# Designing a minibinder against a carboxypeptidase regulatory-like domain

The target is a carboxypeptidase regulatory-like domain-containing protein from Bacteroidota.

Target sequence: MKNMKMTVLALGVMTAGLFAFKGLETGSIKGTVTPADGAVKAWALSATDTLKADIMNGAFEIVNVKPGDYRLIIEAKAPYKSTAKDGVSVKDAQPTDVGEIKLDQ

Starting binder sequence: SEEEEKNELRLAFAEVAALVEIGKKEKARKLFYEAIEIIRKKGYEDVLPAIYQQMSFVMDPEDLVKLIKSKDLDDIAKEVEKLFQ

All structures and binding effects described here are computed, and would need experiments to confirm them.

## Helices 3 and 4

The first candidate carries S56M in binder helix 3, where serine hydrogen-bonds to target R71 through both backbone and side chain. Predicted affinity is greatly diminished versus the template, the best design so far. Methionine keeps the backbone bond and meets target L45 and S46, but the binder shifts and its Y52 leaves L45. The longer side chain probably needs too much room.

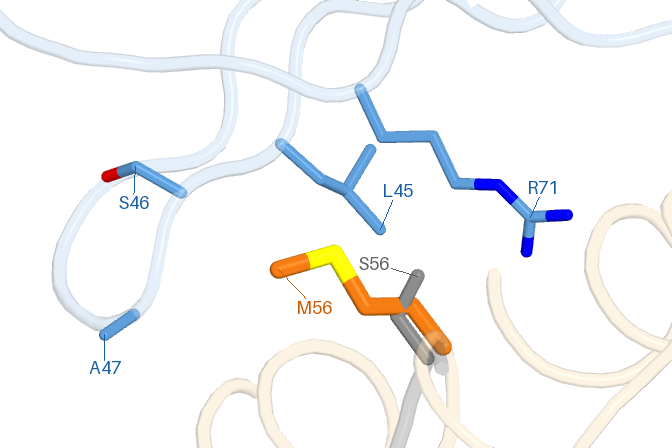
S56M near target L45, S46 and R71, with the old side chain gray, the new one orange and target residues blue. The close-ups each come from a single predicted structure, whose polar contacts are dashed; a bond that most other predictions lack is treated as absent in the text.

V65R replaces a helix 4 valine resting against target E75. Versus the template, this variant is probably a much weaker binder. No reliable binding arrangement emerges. Arginine could in principle pair with glutamate, but its bulk may not fit here.

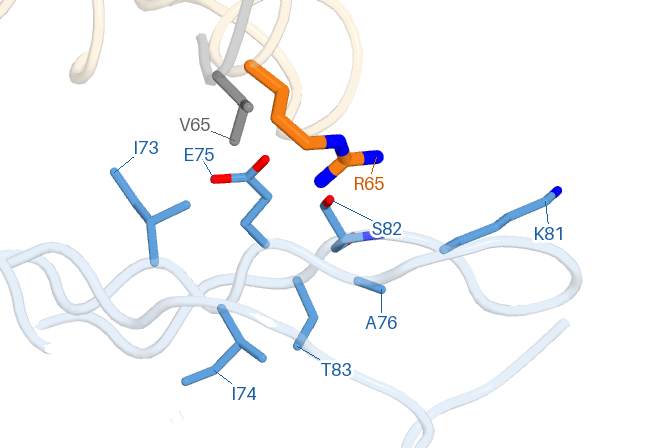
V65R overlaid on the template complex, near target I73, E75 and S82.

Q53Y, S56Y and I68E come together. In the template, Q53 touches target T48 and D49 and hydrogen-bonds to T50, S56 bonds to target R71, and I68 lies against target W43 and L45. The combination is predicted to destabilize the complex severely. Both tyrosines find contacts around target R71, but the binder moves and loses interactions elsewhere. E68 puts a charge against hydrophobic side chains, a plausible cost, although the three effects cannot be separated.

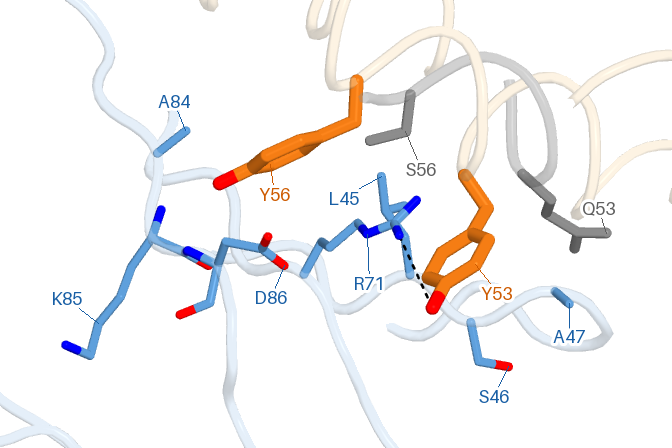
Q53Y and S56Y beside target L45, A47, R71 and D86.

E62D, L64E and K69E all alter helix 4, where E62 hydrogen-bonds to target S82, L64 covers target L45 and I73, and K69 forms a salt bridge with target E75. If the binder takes on all three, its engagement will likely be badly impaired. The complex cannot be modelled with confidence. Burying a charge in place of leucine is one possible cause.

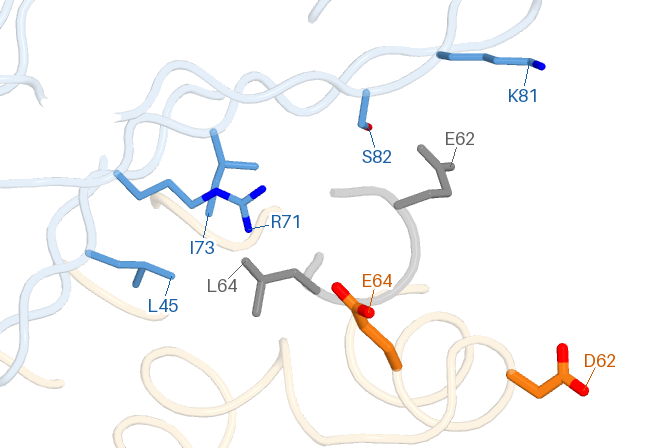
L64E and E62D overlaid on the template complex, near target L45, I73 and S82.

P61R changes the proline at the start of helix 4, which sits against target S82, T83 and A84. Computed affinity falls far below the template's. The binder has no well-defined placement, suggesting that a long, flexible side chain cannot reproduce proline's compact fit or its restraint on the backbone.

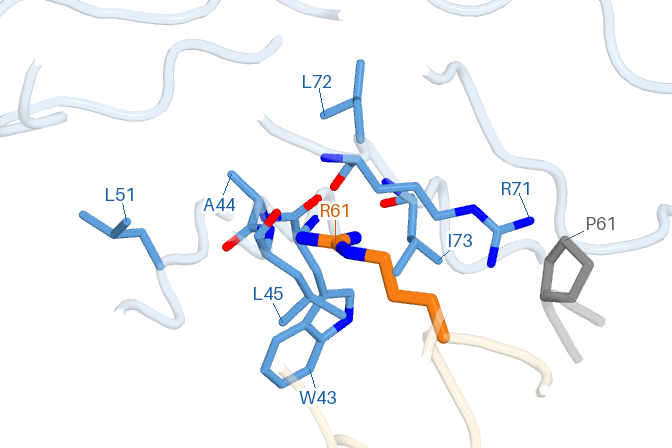
P61R overlaid on the template complex, with target W43, L45, R71 and I73.

The next candidate combines Q53Y, F57E and V65A. Binder Q53 contacts target T48, D49 and T50, F57 only grazes target R71, and V65 touches target E75. Versus the template, this variant is probably the stronger binder, and it becomes the new template.

Y53 spreads across target L45, S46, A47 and R71, E57 forms a salt bridge with that arginine, and A65 still touches target E75. The binder shifts, giving up several hydrogen bonds while bringing P49 onto target T48 and D49 and forming a backbone bond between A50 and target A47. A closer fit to this loop may explain the gain, but no single mutation can take the credit.

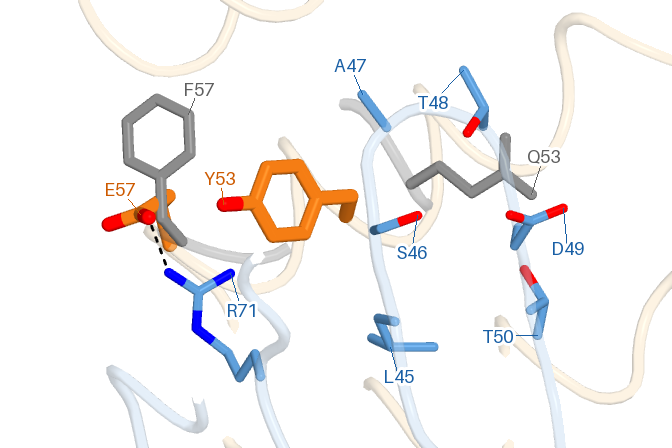
Q53Y and F57E beside target L45, S46, A47 and R71.

Y53F removes the hydroxyl from the ring covering target L45, S46, A47 and R71. The mutation leaves the modelled complex about as stable, and the template keeps tyrosine. Phenylalanine covers the same residues, although the backbone bond to target R71 disappears. The ring appears to matter more than its hydroxyl.

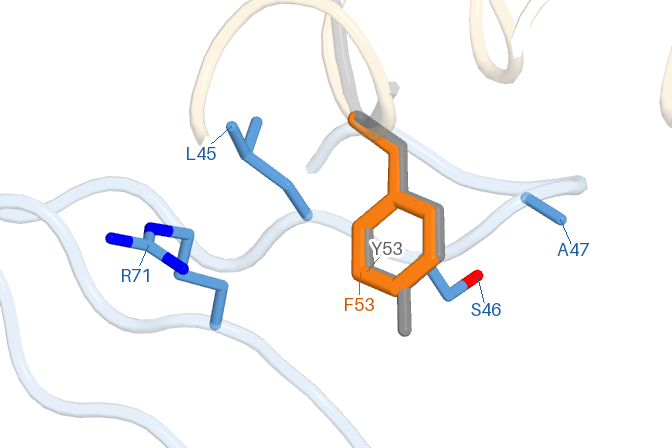
Y53F with target L45, S46, A47 and R71.

## The target strands around W43 and E75

K69E reverses the charge of a binder lysine that touches target W43 and pairs with E75. With this mutation, engagement will likely be preserved, though without a gain the template retains lysine. Glutamate still touches target W43 while sitting near the like charge of E75. The salt bridge seems to contribute little, perhaps because water screens it.

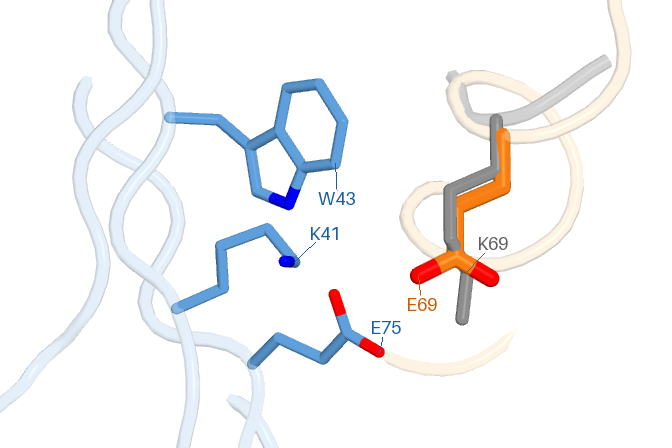
K69E near target K41, W43 and E75.

I68S substitutes serine for the isoleucine lying against target W43 and L45. Predicted affinity is sharply diminished from the template. No dependable bound structure is found, and a small polar residue probably leaves this hydrophobic patch poorly covered.

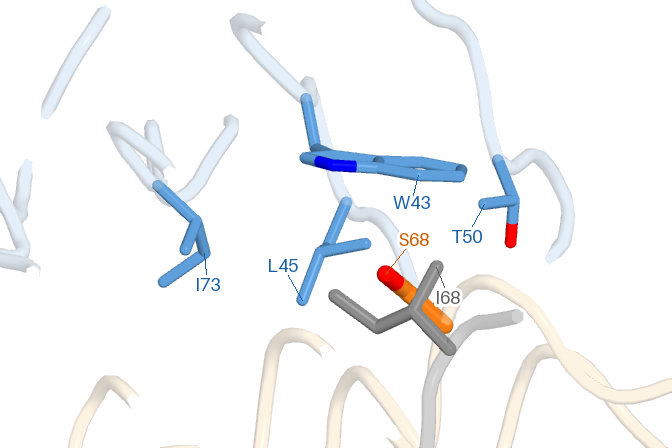
I68S overlaid on the template complex, near target W43, L45 and I73.

I38Y, Y53I and I68E span three helices. Binder I38 has no persistent target contact, Y53 covers target L45 through A47 and R71, and I68 meets target W43 and L45. This variant probably binds far more weakly than the template. Its placement is uncertain, so contacts cannot identify the cause, though losing isoleucine at 68 is already costly in I68S.

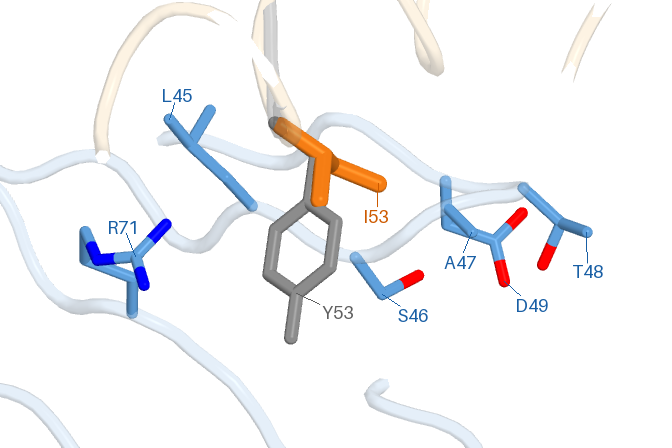
Y53I overlaid on the template complex, near target L45, A47 and R71.

## The target's S46–D49 loop and R71

P49Y replaces the helix 3 proline nestled against target T48 and D49. The expected outcome is a strongly destabilized complex. The binder cannot be placed reliably, possibly because tyrosine is too large for such a close approach to the loop.

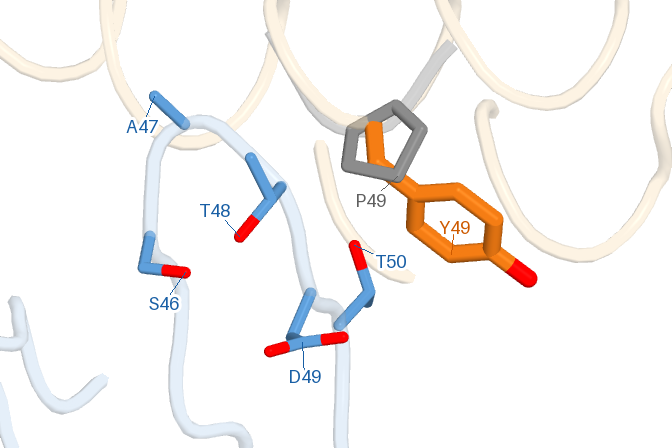
P49Y overlaid on the template complex, near target A47, T48 and D49.

E57F restores the starting phenylalanine in place of the glutamate paired with target R71. If the binder takes on E57F, its engagement will likely be enhanced, and the mutation is carried forward. The ring lies against R71, whose hydrogen bond to the binder backbone moves from Y53 to S56. An aromatic face can interact favorably with arginine and is cheaper to remove from water than a carboxylate, which may explain the preference. The template now differs from the start only by Q53Y and V65A.

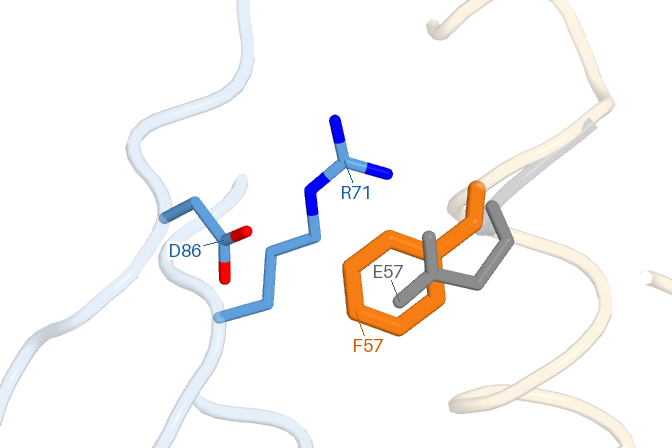
E57F beside target R71 and D86.

Y52F, Y53V and K69M are tried together. Binder Y52 touches target T50, Y53 spans target L45 through A47 and R71, and K69 meets target W43 and E75. Computed affinity drops steeply from the template. F52 keeps its contact, but V53 no longer reaches target A47 or R71, and M69 merely brushes target K52. Since position 69 tolerates charge reversal, the missing ring at 53 is a likelier cause, though it is not isolated.

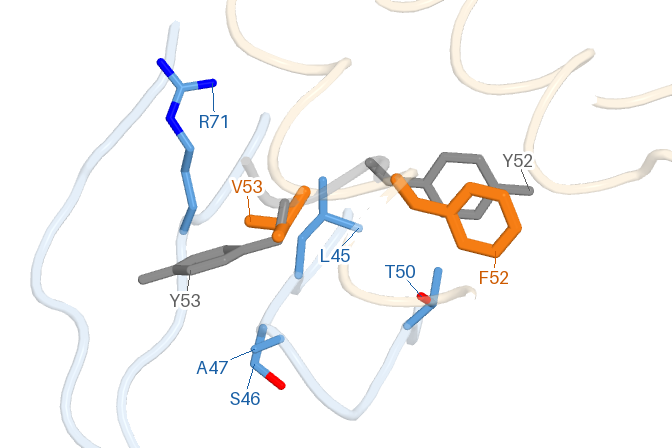
Y53V and Y52F with target L45, A47, T50 and R71.

## The target loops at S82 and A47

E62D shortens the binder glutamate that touches target S82 and hydrogen-bonds to its backbone and side chain. Versus the template, the E62D variant is probably the stronger binder, and it takes over as template. Aspartate makes the same contacts, so these do not explain the gain. A shorter side chain may lose less freedom on binding.

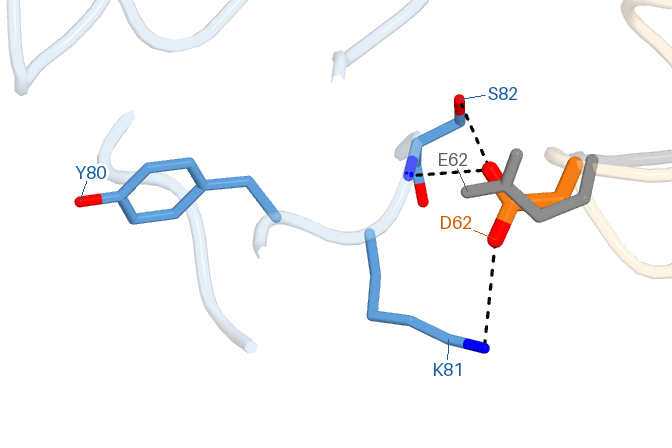
E62D near target Y80, K81 and S82.

A50K, Y53I and F57A all lie in helix 3. Binder A50 shares a backbone hydrogen bond with target A47, Y53 covers target L45 through A47 and R71, and F57 rests on target R71 and D86. Together they are predicted to destabilize the complex greatly. The binder shifts, K50 loses the backbone bond, I53 misses target R71, and A57 scarcely reaches it. Removing both rings while loosening the loop contact probably costs more than new packing by binder S56 and L64 repays.

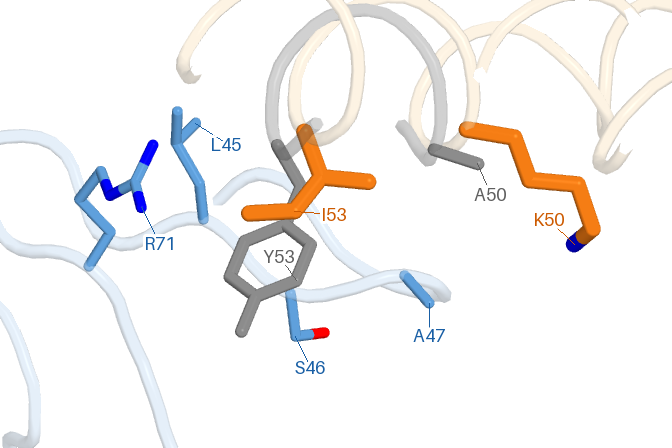
Y53I and A50K with target L45, S46, A47 and R71.

Y53I, P61D and I68M change the ring over target L45 through A47 and R71, the proline against target S82 and T83, and the isoleucine on target W43 and L45. With these mutations, engagement will likely be much poorer than the template's. D61 and M68 keep their partners, but the binder shifts and I53 reaches only target L45 and S46. This again suggests that a branched side chain cannot replace the ring, although the other mutations may contribute.

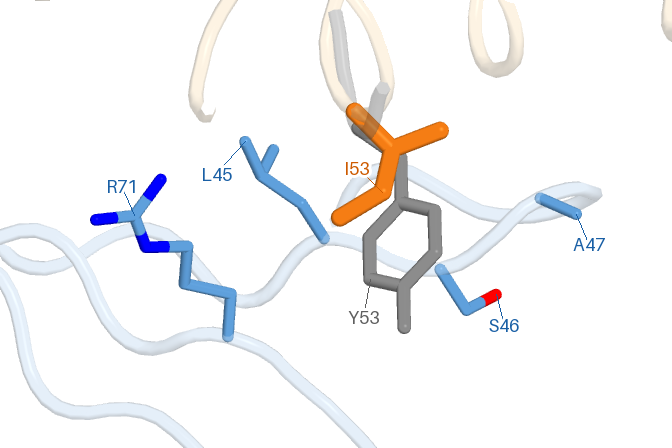
Y53I beside target L45, S46, A47 and R71.

## The whole interface

The best design carries Q53Y, E62D and V65A, and is predicted to bind far better than the start, with a confidently modelled interface.

Final binder sequence: SEEEEKNELRLAFAEVAALVEIGKKEKARKLFYEAIEIIRKKGYEDVLPAIYYQMSFVMDPDDLAKLIKSKDLDDIAKEVEKLFQ

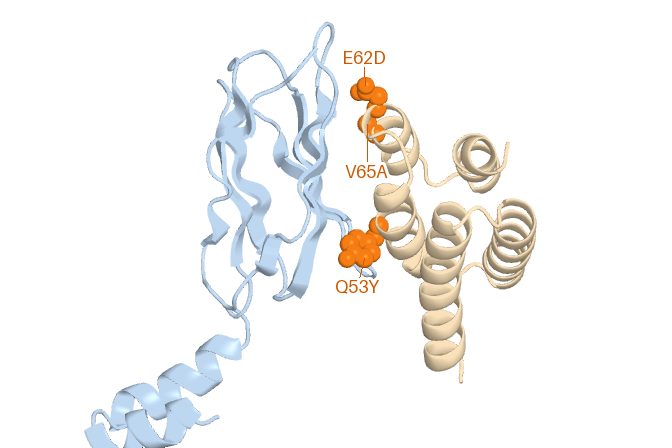
The final complex, with the target pale blue, the binder pale orange and side chains that differ from the start as orange spheres.

On binder helix 3, the predictions favor tyrosine or phenylalanine at 53 to span target L45, S46, A47 and R71, and phenylalanine over glutamate at 57 beside that arginine. Compact residues accompany the rings: P49 and A50 against the target loop, and S56 bonding to target R71.

On helix 4, they favor proline at 61, aspartate at 62 for target S82, and hydrophobic L64 and I68 over target I73, W43 and L45. Alanine suits 65, although the evidence for it, as for A50 and L64, comes only from combined mutations. Position 69 accepts either charge.

The predictions argue against bulky replacements at binder positions 49, 56, 61 and 65, polar residues on the hydrophobic patch, and, less directly, loss of the ring at 53. Overall, they favor close fit and nonpolar coverage over salt bridges.